# Nanobody side-chain swaps against a DUF4393 protein

The target is a DUF4393 domain-containing protein from Actinomycetes, and the binder is a 121-residue nanobody (VHH).

Target sequence: MASLLDPFGLWGPTTRAVVATGTQVAIWTERQVLGALRSRLDIAAPPRPPRELAASTESRGGSPLRSKMDQLLDRALEQNSRAGRQELFHKIIDQLVPDEARIVGALSDGSASPMMHVFARTISGIGGEPILENASLVGKMANVSLPHMTPVYVSHLLSLGLVETGPEDPQLKNDYQILGADSAVLRALKAGKRGPMEARVERYTIRLSAFGRDLWDAATSGDNA

Starting nanobody: QVQLVESGGGLVQAGGSLRLSCAASGFTLSEYRAHWYRQAPGKEREWVAAINQEGNQIHYADSVKGRFTISRDNAKNTVYLQMNSLKPEDTAVYYCNVERRRRGYDRTEYWGQGTQVTVSS

The site centres on a helical stretch of the target that presents Lys173, Asn174, Asp175, Gln177, Ile178 and Ala181. It extends to Leu186 and Lys190, also helical, and to the loop residues Asp109, Gly110, Gln171 and Leu172. Numbering is sequential along each chain and follows no antibody scheme.

Each mutant is built on the best design so far and compared with it. All structures and binding effects are model predictions, so experiments might show something different.

## R101F

The nanobody's Arg101, in CDR3, rests against target Leu172, and this mutant replaces it with phenylalanine. The swap is predicted to be strongly deleterious, so arginine stays. The model cannot place the mutant reliably, which leaves no new contacts to inspect. A rigid, uncharged ring may be a poor substitute for a flexible, charged chain beside this loop.

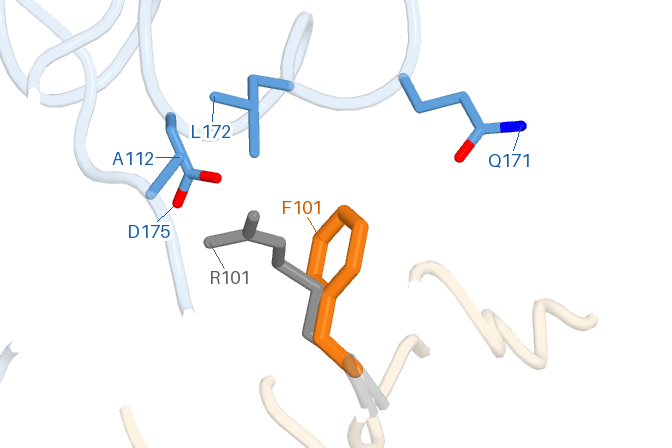
R101F laid onto the earlier pose, with the old side chain gray, the new one orange, and target Ala112, Gln171, Leu172 and Asp175 blue. Each close-up shows one of several predicted models, with close polar atoms joined by dashes; the description keeps to bonds found in a majority of the models.

## R101Y

Tyrosine, a ring with a polar hydroxyl, replaces the same Arg101 beside target Leu172. By the model, this mutant is less likely to bind, and it is set aside. Its position on the target is also uncertain. The penalty is smaller than with phenylalanine, perhaps because the hydroxyl restores some polarity, but neither ring stands in for arginine.

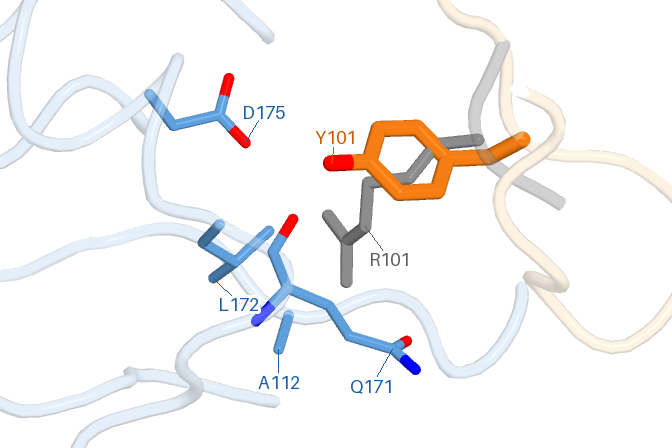
R101Y laid onto the earlier pose, near target Ala112, Gln171, Leu172 and Asp175.

## Q53E

Gln53 in CDR2, which has no lasting contact with the target, becomes glutamate. The modelled interface improves, making this the best design so far.

Glu53 finds no steady partner either. The gains appear in CDR3, where Glu99 now lies against target Asn174 and Arg103 forms a salt bridge with target Asp109. The added charge may act indirectly on how the loops settle, though the contacts do not show how.

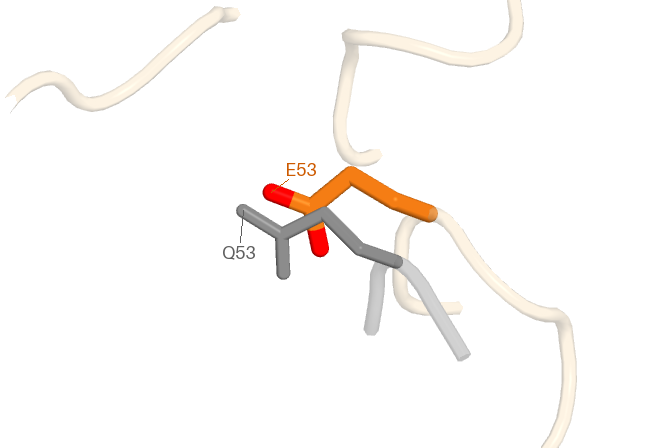
Q53E in close-up, with no target residue near enough to be drawn.

## E99D

This swap shortens the binder's Glu99, which lies against target Asn174, to aspartate. It is predicted to strengthen binding and is carried forward with Q53E.

Asp99 makes a hydrogen bond to target Asn174, probably because the shorter chain positions its carboxylate better for that amide. The bond seems to outweigh two apparent costs: Asp99 sits near the like charge of target Asp175, and binder Arg103 loses its salt bridge to target Asp109.

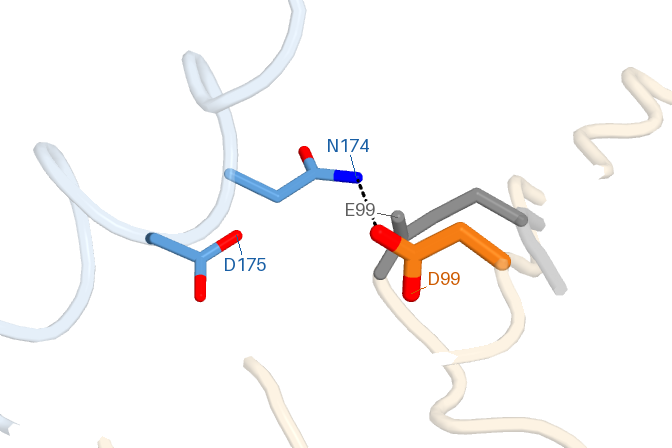
E99D beside target Asn174 and Asp175.

## R33D

Arg33 in CDR1 forms a salt bridge with target Asp175, and aspartate reverses its charge. The modelled interface deteriorates sharply, and the swap is dropped. No dependable binding geometry emerges. The likely cause is loss of the bridge, possibly compounded by repulsion between the two carboxylates.

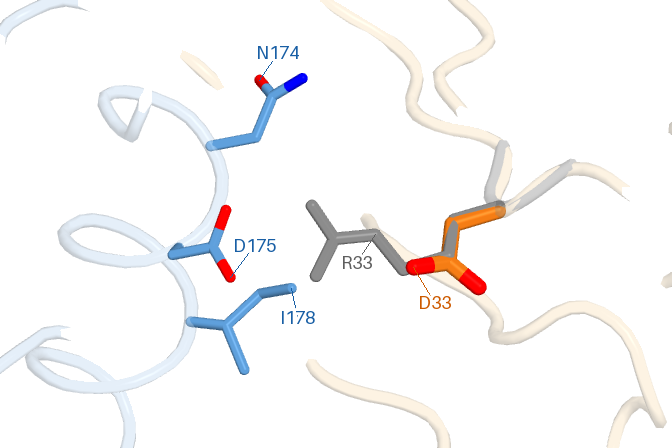
R33D overlaid on the earlier pose, with target Asn174, Asp175 and Ile178.

## R33L

Leucine puts a neutral, hydrophobic chain in place of binder Arg33, the partner of target Asp175. This mutant is far less likely to bind, by the model, and is not kept. It too lacks a trustworthy placement. Since leucine adds no negative charge, repulsion alone cannot account for the sensitivity of this position.

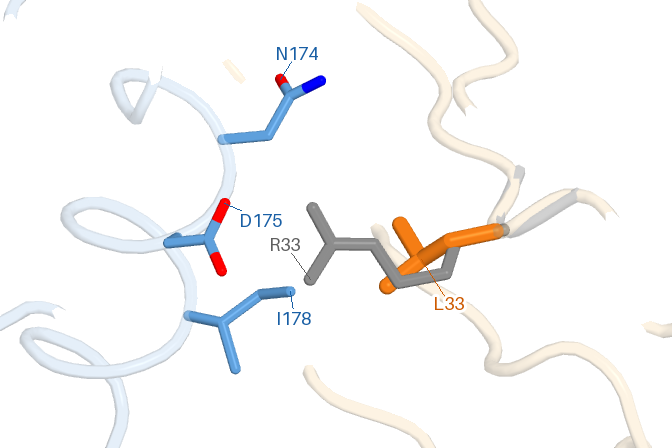
R33L overlaid on the earlier pose, with target Asn174, Asp175 and Ile178.

## R33A

Alanine trims binder Arg33 to a methyl group, removing the charge that pairs with target Asp175. The swap is predicted to weaken binding greatly, so Arg33 remains. Again the model settles on no convincing complex. Acidic, hydrophobic and small replacements all fare badly, which points to the missing salt bridge as their shared defect.

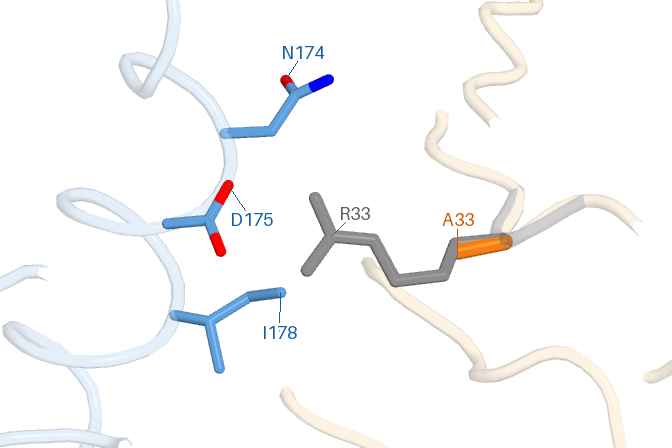
R33A overlaid on the earlier pose, with target Asn174, Asp175 and Ile178.

## R107I

In the best design so far, CDR3 Arg107 leans on target Gln171 and forms a salt bridge with target Asp175. Swapping it for isoleucine is predicted to be neutral, and the change is not adopted.

Ile107 keeps the Gln171 contact without the bridge, while binder Asp99 is no longer close to target Asp175. A lost attraction and a relieved repulsion may cancel. Unlike the bridge from Arg33, this one appears dispensable.

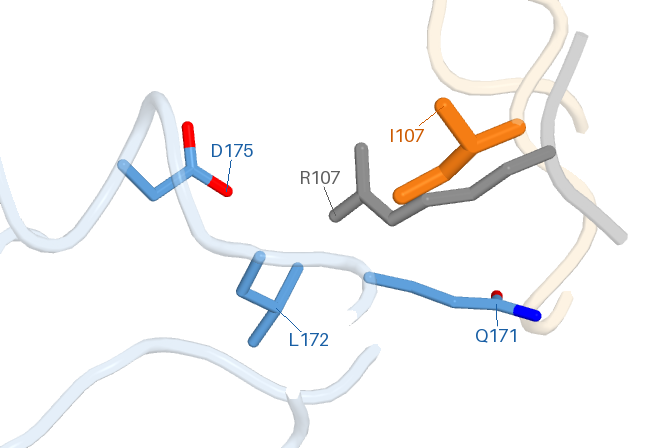
R107I with target Gln171, Leu172 and Asp175.

## R103K

Arg103 in CDR3 now rests against target Asp109, and lysine keeps its charge on a different head group. Predicted binding is essentially unchanged, so the design keeps arginine. Lys103 makes no persistent contact with the target, suggesting that the original contact contributes little.

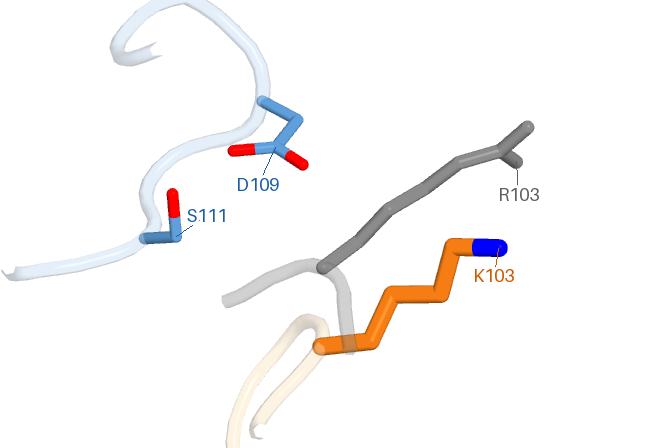
R103K near target Asp109 and Ser111.

## R103G

Glycine removes the whole side chain that binder Arg103 lays against target Asp109. The modelled interface neither improves nor deteriorates, and the best design so far stands. Gly103 only grazes Asp109. Together with the lysine mutant, this implies that neither charge nor bulk matters much here.

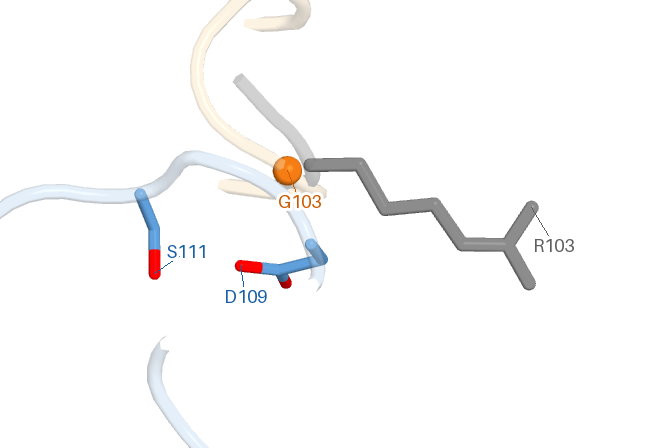
R103G near target Asp109 and Ser111.

## R107Y

Tyrosine replaces binder Arg107, which touches target Gln171 and pairs with target Asp175. The swap is predicted to be beneficial, and it joins Q53E/E99D in the best design so far.

Tyr107 gives up the salt bridge but still lies against Gln171, and binder Arg101 gains a hydrogen bond to that residue's backbone. Isoleucine also touches Gln171 and brings no gain, so contact alone seems insufficient. The flat ring may hold CDR3 in an arrangement that lets Arg101 reach the backbone.

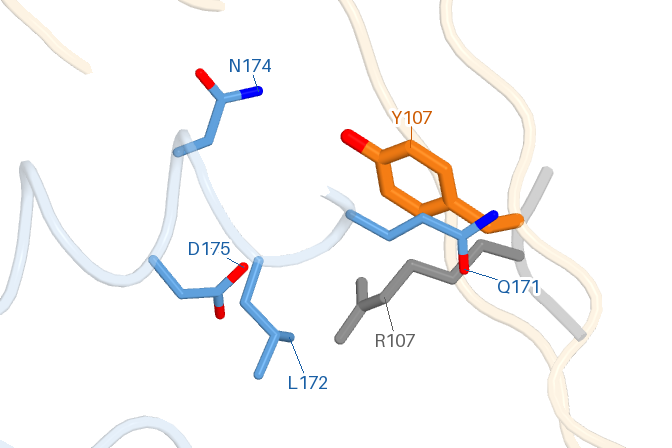
R107Y with target Gln171, Leu172, Asn174 and Asp175.

## Y105Q

Tyr105 in CDR3, which just brushes target Asp109 and Gly110, becomes glutamine. By the model, the mutant is about as likely to bind as its parent, and tyrosine is retained. Gln105 has no stable target contact, the nanobody shifts on the site, and its Asp99 is no longer close to target Asp175. The light contacts of the ring appear expendable, at least in this shifted pose.

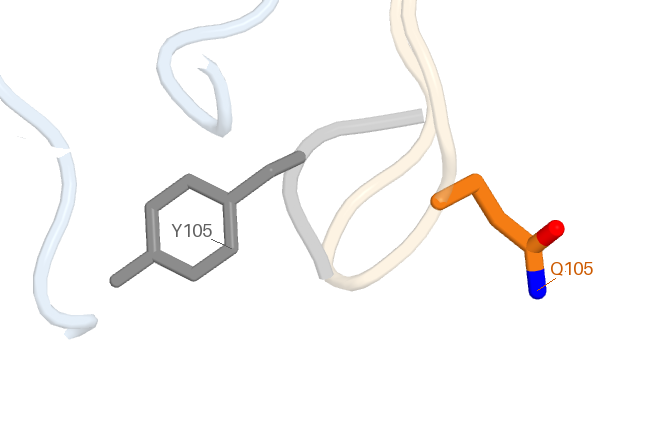
Y105Q with the old binder laid onto the new pose and no target residue near enough to be drawn.

## Y107L

Leucine takes the place of binder Tyr107 against target Gln171. This is predicted to weaken binding, so Tyr107 stays.

Leu107 still touches Gln171, but the hydrogen bond from binder Arg101 moves from the backbone of target Gln171 to that of target Ala112. This fits the idea that tyrosine helps position Arg101 in a way the aliphatic side chains do not.

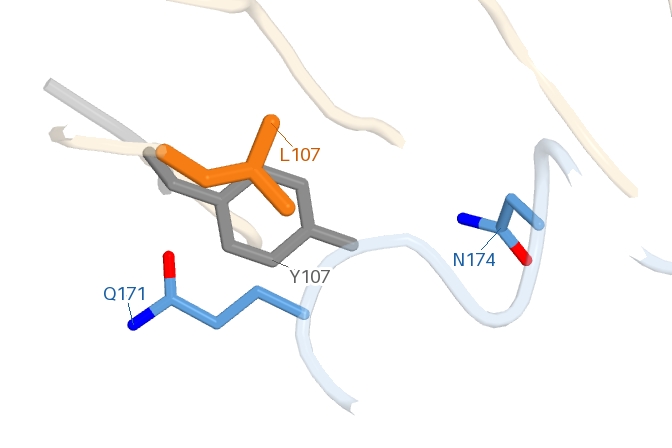
Y107L beside target Gln171 and Asn174.

## Y105M

Methionine replaces binder Tyr105 at its glancing contact with target Asp109 and Gly110. The predicted effect is strongly deleterious, and the mutant is discarded. The model finds no reliable way to seat it. The contacts do not explain so large a loss, particularly as glutamine is tolerated here.

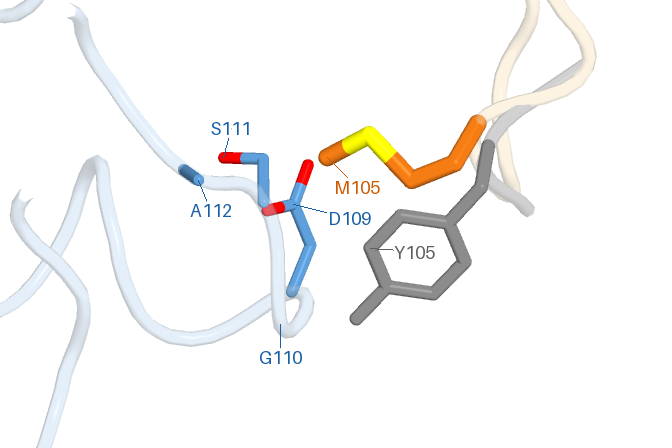
Y105M laid onto the earlier pose, with target Asp109, Gly110, Ser111 and Ala112.

## A50F

Ala50 in CDR2 sits against target Ile178, and phenylalanine makes it much larger. The modelled interface deteriorates, and alanine is kept.

Phe50 still meets Ile178, but binder His59 leaves that residue for target Ala181, while binder Tyr37 gains packing against target Asn174. The ring probably crowds a spot that Ala50 and His59 already cover, and the new contacts do not seem to compensate.

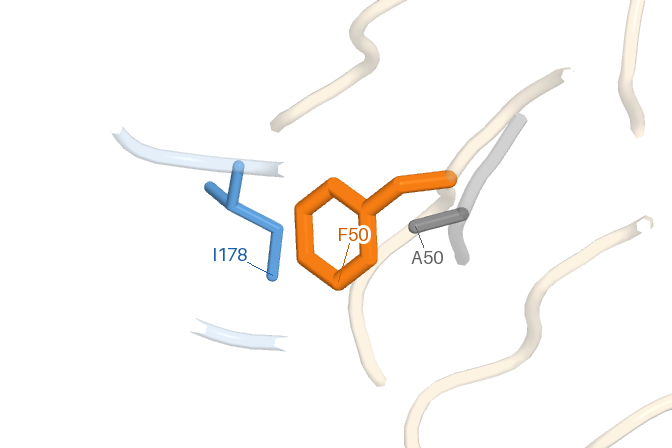
A50F beside target Ile178.

## Q53E/E99D/R107Y and what the target favors

The best design overall carries Q53E/E99D/R107Y. By the model it is far more likely to bind than the starting nanobody, although confidence in its predicted interface is only moderate.

Final nanobody: QVQLVESGGGLVQAGGSLRLSCAASGFTLSEYRAHWYRQAPGKEREWVAAINEEGNQIHYADSVKGRFTISRDNAKNTVYLQMNSLKPEDTAVYYCNVDRRRRGYDYTEYWGQGTQVTVSS

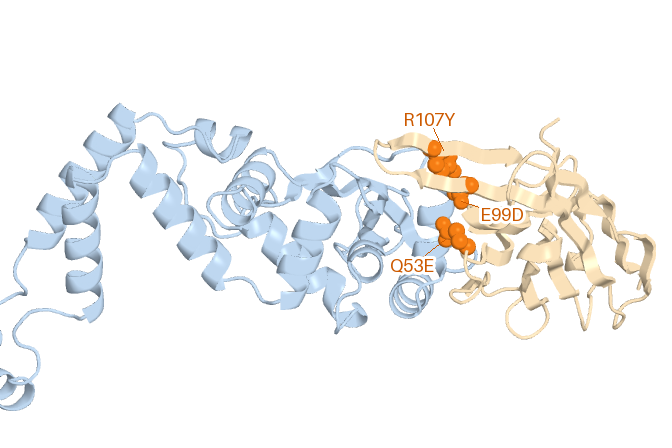
The whole final complex, with the target pale blue, the binder pale orange and the Q53E/E99D/R107Y side chains as orange spheres.

The predictions favor a polar centre built around target Asn174 and Asp175. The binder's Arg33 supplies the positive partner for Asp175, while its His35, Tyr37, Asn97 and Asp99 hydrogen-bond to Asn174, with aspartate preferred over glutamate at 99. At the target's Gln171 loop, the favored binder pair is an aromatic Tyr107 for packing and a long, polar Arg101 to reach the backbone. Binder Glu53 is also favored, without a direct contact to explain it.

Against target Ile178, the model prefers the binder's small Ala50 alongside His59. Binder Trp47 covers target Gln177 and Ala181, binder Asp62 touches target Leu186, and binder Glu109 pairs with target Lys173. Of the residues named here, His35, Tyr37, Trp47, His59, Asp62, Asn97 and Glu109 are never swapped, so the case for them rests on modelled contacts alone.

Binder position 103 tolerates lysine or glycine and looks comparatively free to vary. The predictions argue against removing the positive charge at 33, putting aromatic rings at 101, adding bulk at 50, trading Tyr107 for leucine, or placing methionine at 105.